# Designing a minibinder against the small FeS subunit of nicotinate dehydrogenase

The target was the small iron-sulfur subunit of bacterial nicotinate dehydrogenase.

Target sequence: MKKQVRLVVNGHLWEGEVDVGTTLLDLLRDDMGLTGAKKGCDGGECGACTVLLNGQPVNSCLVLAVSLDGDIVETIEGLDDEESRIIKESYVATGAVQCGFCSPGMIIATKGLLNQNPNPTVEEIETAFVGHLCRCTGYARTVEAVQRAVRLLNEPKQN

Starting binder, 65 residues: RSARRRRFHRLMRRVAESIDMSGSDMAIMRDLEVAVFGFASPAEIRRRIEANRETLERWLAAIAQ

The two are predicted to dock like this:
Amino acid sequence: MKKQVRLVVNGHLWEGEVDVGTTLLDLLRDDMGLTGAKKGCDGGECGACTVLLNGQPVNSCLVLAVSLDGDIVETIEGLDDEESRIIKESYVATGAVQCGFCSPGMIIATKGLLNQNPNPTVEEIETAFVGHLCRCTGYARTVEAVQRAVRLLNEPKQN
Amino acid sequence: RSARRRRFHRLMRRVAESIDMSGSDMAIMRDLEVAVFGFASPAEIRRRIEANRETLERWLAAIAQ
């Protein structure tokens, strides 16, 4: 069974018919070629598939595409603003990025966290990453990356 | 946590296969999906489930058909 789906992905309208069993992750990767979100466990355990849905991080591998009607989806490919640049650079600077498999989901989760809580405590940062598994690094570097990004984002701008 | 998320996903898939979802059904499903498949607390998930109990009961009845 197929249903018409309409959503806004990285600022661009997408419309098409999808099977009612199609996940948001499948749609992004297979129909749109947006492969920054990774297919990991398909069960919400690893967080590699994390995207923003209306500004909130979700496991895209579990979201049904047919439940969406004009919703706004952001993937790592669409995070190109100054805040996102600082977040990405902070992941690199602290060594939180190594193989790149888990980093897109963690960067997306960081963006979602800072949307809701621009000055998180260490505990709040750790809680935001409970659903993310990173085999390449420990979470200490990820916490450090978020803290670096927050410091840079909160610095007064120079002329 | 993953077993609960997988069970909820399978339930929502059965709903989508069994009914012609209205705009209200889609909005409620999306709200529940954001909570369950996002990183909301268990208390927030329970709040959203309770707030939509009538709709969830209607969905469950439709699946039983």

The site centered on target residues Q56 to D71, including the nonpolar L62, V63 and L64, with the G43 to E45 loop at one edge. The binder met it with two helices and neighboring loops. All structures were computed, and each gain or loss in binding reflects a model's assessment of the predicted interface, not a measurement.

Each round altered the best design so far, called the reference, and was compared with it. Changes always refer to binder residues.

## The central patch and its edges

In round 1, F37->W was predicted to impair binding severely. F37, on the second helix, had rested against target L62 and V63 and formed a backbone hydrogen bond with N59. The tryptophan variant could not be placed reliably, perhaps because the larger ring did not fit.

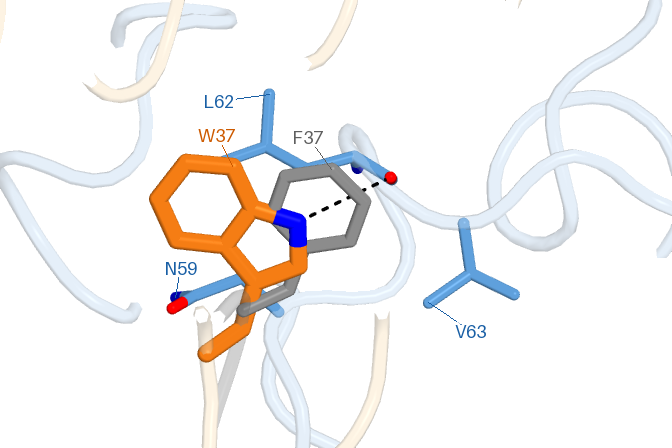
F37->W near target N59, L62 and V63, with the old side chain gray, the new one orange and target residues blue. Here and below, any dashes link polar atoms that lie close in one sampled model; some don't hold up in repeat predictions, and the text doesn't count them.

Round 2 made S2->R, which was predicted to be harmless. Near the binder's N terminus, serine's hydrogen bond to target E45 gave way to a salt bridge. Exposed charge pairs compete with water, which may explain why the exchange gained nothing.

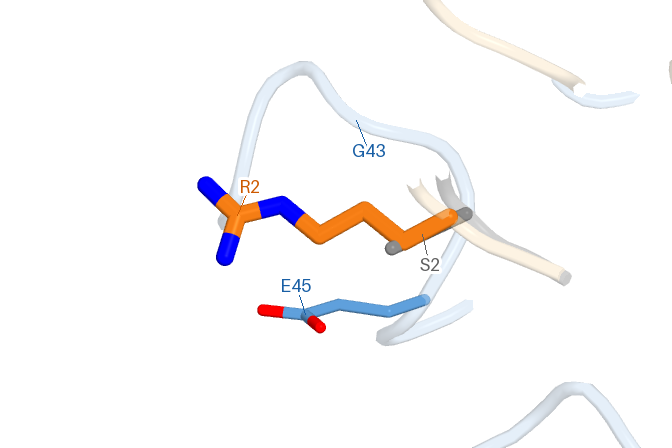
S2->R beside target G43 and E45.

E17->Q, in round 3, left predicted binding about the same. Both side chains lay against target V20 from the first helix, suggesting that this contact did not need a negative charge.

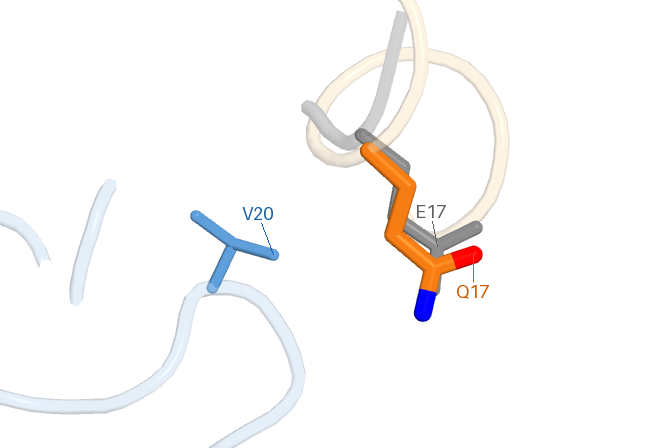
E17->Q beside target V20.

Round 4 combined R6->E, V34->A and F37->L and was expected to give a much weaker binder. No dependable complex emerged. In the reference, R6 had touched target G43, V34 had covered Q56 and V58, and F37 had met L62 and V63. Reversing a charge near an acidic loop and shrinking nonpolar side chains could each have contributed.

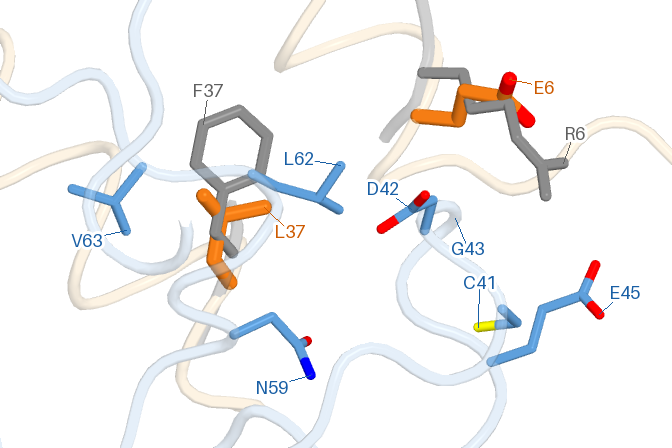
F37->L and R6->E with target D42, G43, E45, N59, L62 and V63.

The R30->K change of round 5 was computed to be neutral. Lysine preserved this second-helix position's packing on target L68 and its salt bridge with D71, so either long, positive side chain seemed adequate.

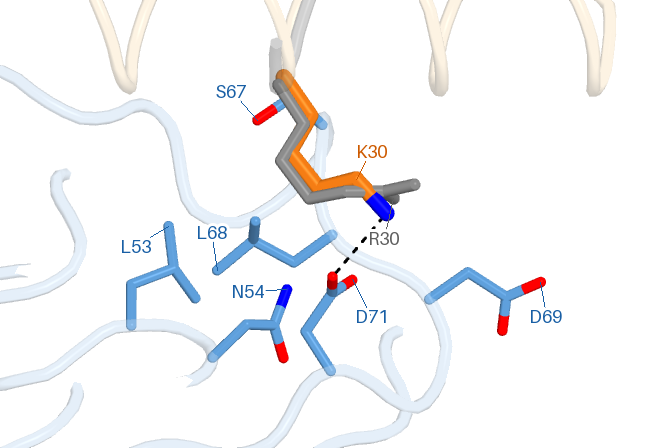
R30->K near target L68 and D71.

For G38->W, in round 6, predicted binding was far worse. This loop glycine had only grazed target P57 and V58, and the variant had no reliable placement. Tryptophan may have crowded the interface or disturbed a turn that needed glycine's flexibility.

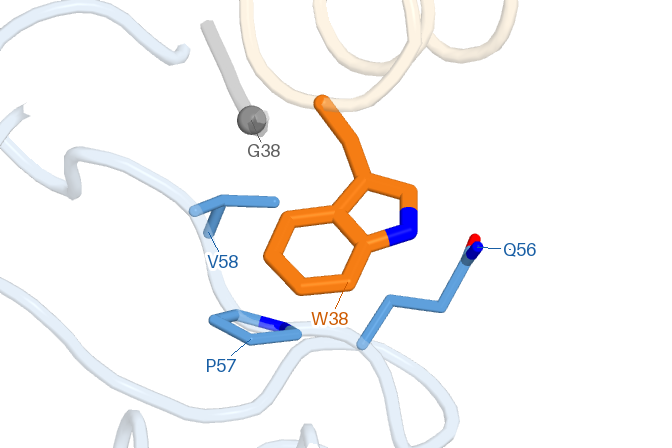
G38->W beside target Q56, P57 and V58.

Round 7 tested F37->L alone, and it was computed to be highly unfavorable. Leucine retained the backbone bond to target N59 and contact with L62 and V63, although binder R5 lost its packing on L62. Such similar contacts did not fully explain the drop; a flat ring may have filled the space better than a branched chain.

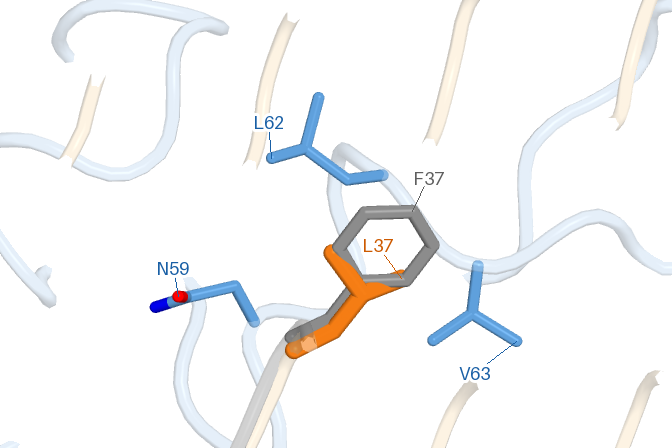
F37->L with target N59, L62 and V63.

## The backbone around target V66 and nearby contacts

In round 8, M26->R was predicted to improve binding. Methionine, on the second helix, had lain against target S67 and D69. Arginine kept the S67 contact and hydrogen-bonded to the backbone of Q4, V66 and L68. Its guanidinium group can donate to several carbonyl oxygens at once, which probably accounted for the gain. This variant became the reference.

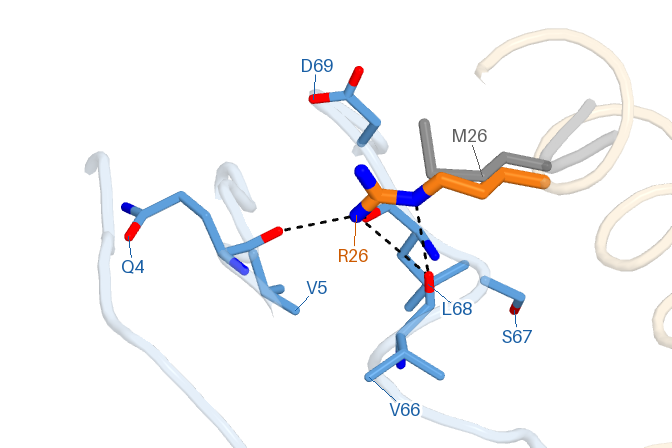
M26->R among target Q4, V66, S67, L68 and D69.

Together, A16->M, R26->L and F39->Y were predicted to be very harmful in round 9, and the binder's position became uncertain. A16 had only brushed target V20, L64 and V66, while the loop residue F39 had packed against P57, G131 and H132. Leucine could not reproduce R26's hydrogen bonds, but added bulk at either of the other positions may also have mattered.

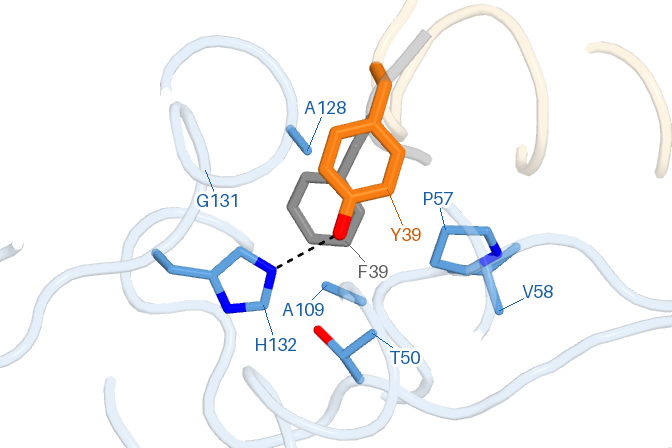
F39->Y near target P57, G131 and H132.

Round 10 introduced R13->Q, R26->V and F37->Y, giving what was expected to be a weaker binder. On the first helix, Q13 touched target L64 instead of bonding to the G21 backbone. V26 still met S67 but lacked arginine's hydrogen bonds, while Y37 retained phenylalanine's contacts. The missing bonds offered a plausible explanation, though the effects could not be separated.

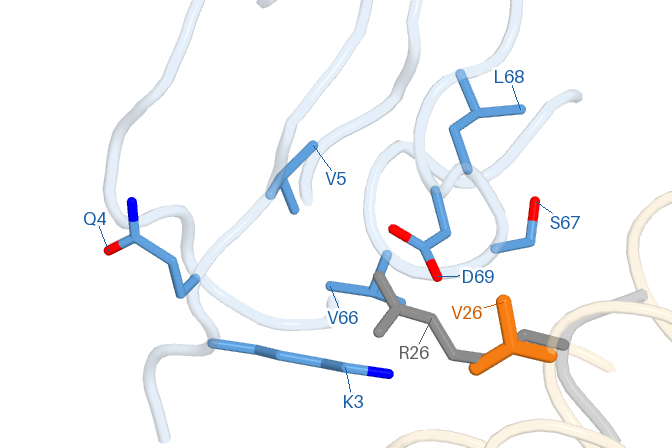
R26->V with target Q4, V66, S67 and L68.

With R30->E, E33->Y and F37->M, the round 11 variant was predicted to bind far worse. It yielded no trustworthy complex. Binder E33 had packed on target V63 and hydrogen-bonded to S67 and the L64 backbone, an arrangement tyrosine would struggle to copy. The changes also put a negative charge where R30 had paired with target D71 and removed the ring at position 37, so no single cause stood out.

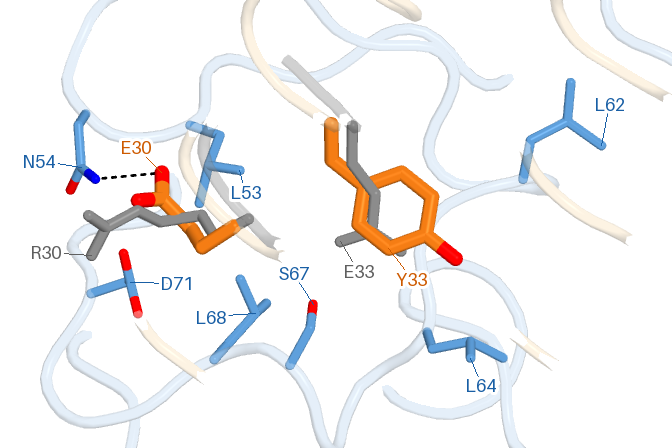
R30->E and E33->Y near target L64, S67, L68 and D71.

## The two flanks of the site

R5->Q made little predicted difference in round 12. Glutamine, on the first helix, lost arginine's hydrogen bond to the target G44 backbone but still bonded to N59 and packed on L62. The G44 bond and the positive charge therefore appeared dispensable.

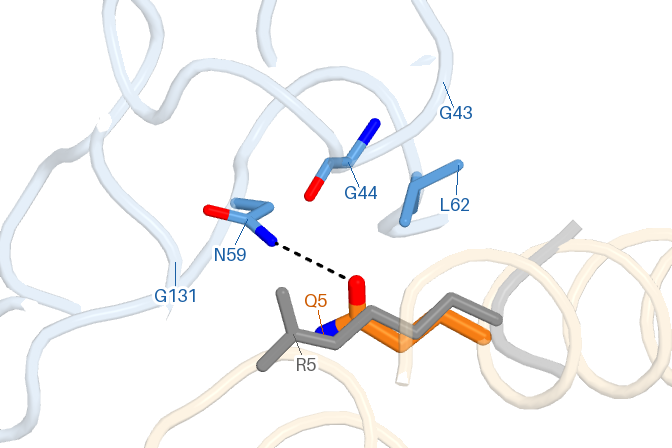
R5->Q with target G44, N59 and L62.

Round 13 tried E17->V, which was expected to bind about as well as the reference. There, E17 only skimmed target V20. Valine made similarly light contact with V20 and M1, and binder R13 gained packing on L64, without a clear net benefit.

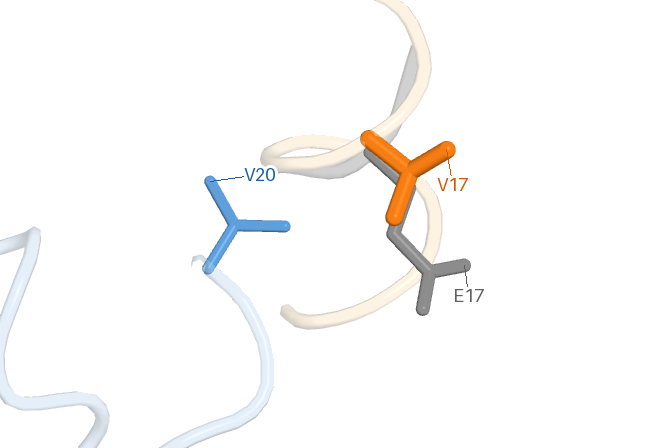
E17->V beside target V20.

In round 14, R26->E was computed to be strongly unfavorable, and no convincing bound arrangement was found. Glutamate cannot donate the hydrogen bonds that arginine had made to the backbone of target Q4, V66 and L68. Its charge was probably also repelled by those carbonyl oxygens and nearby D69.

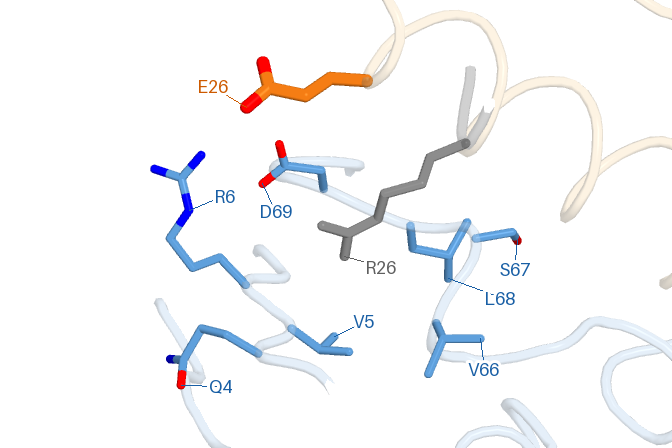
R26->E, with the variant laid onto the earlier design's pose, near target Q4, V66, L68 and D69.

The combination of E17->A, R26->K and F37->W in round 15 was predicted to impair binding greatly. A17 scarcely reached target M1 and V20. K26 touched S67 but, despite its charge, made none of arginine's backbone bonds. W37 packed on target L62 and bonded to its backbone, giving up N59 and V63.

Elsewhere, binder R13 gained contact with target L64, but binder R5, V34 and F39 lost their contacts with N59, L53 and H132, respectively. Tryptophan had been predicted to be harmful alone, so the decline could not be pinned on lysine.

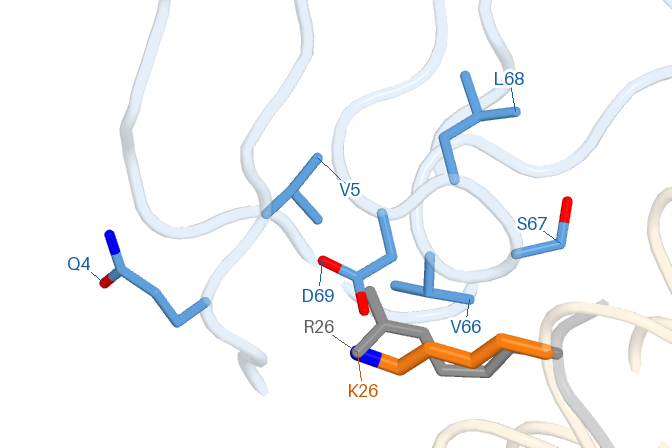
R26->K among target Q4, V66, S67 and L68.

Round 16 brought together S2->H, R5->K and E17->L and was predicted to improve binding. H2 packed against target E45 without serine's hydrogen bond. K5 kept the N59 bond and L62 packing but not the G44 bond. L17 made fuller contact with target V20, while binder F39 lost touch with G131. Better nonpolar packing at V20 may have helped, but none of these changes was tested alone. All were carried forward.

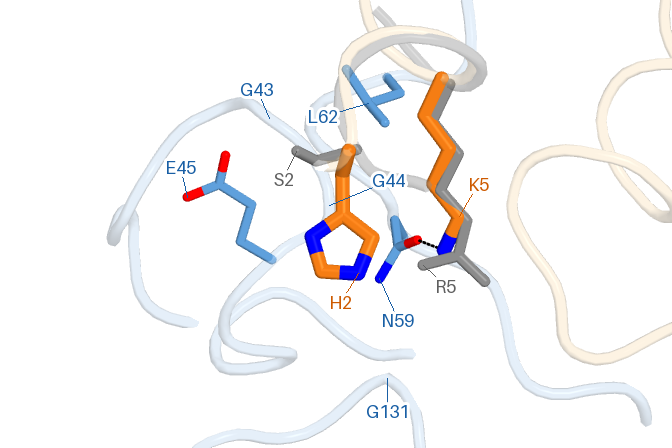
R5->K and S2->H near target G44, E45, N59 and L62.

## What the target wants from a binder

The round 16 design was the best overall, with a confidently predicted interface. It differed from the start by S2->H, R5->K, E17->L and M26->R.

Final sequence: RHARKRRFHRLMRRVALSIDMSGSDRAIMRDLEVAVFGFASPAEIRRRIEANRETLERWLAAIAQ

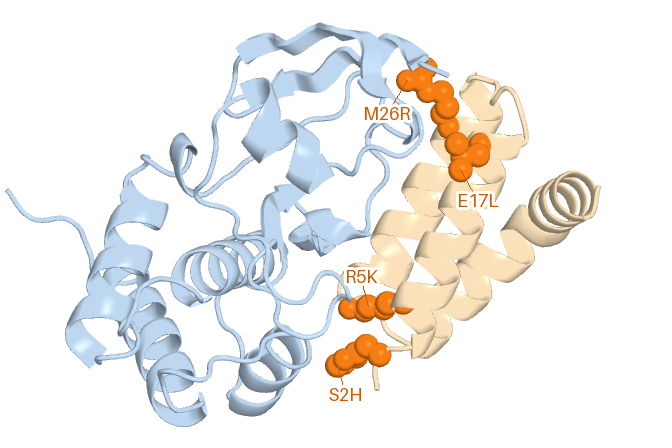
The whole final complex, with the target pale blue, the binder pale orange and side chains that differ from the start as orange spheres.

The predictions favored phenylalanine at binder position 37, against target L62 and V63, and arginine at 26, donating hydrogen bonds to the backbone of Q4, V66 and L68. Glycine was preferred to tryptophan at 38, and either arginine or lysine suited position 30, opposite target D71.

Binder H9, E33, V34 and F39 also formed part of the modelled interface. H9 and E33 supplied hydrogen bonds to the target backbone, while V34 and F39 supplied nonpolar packing. None was changed alone, so their individual importance remained uncertain.

The first helix and N terminus allowed more freedom. Position 5 accepted long polar side chains that reached target N59, and positions 2 and 17 tolerated varied chemistry, with H2, K5 and L17 favored as a set. The predictions argued most clearly against leucine or tryptophan at 37, a bulky ring at 38 and a negative charge at 26.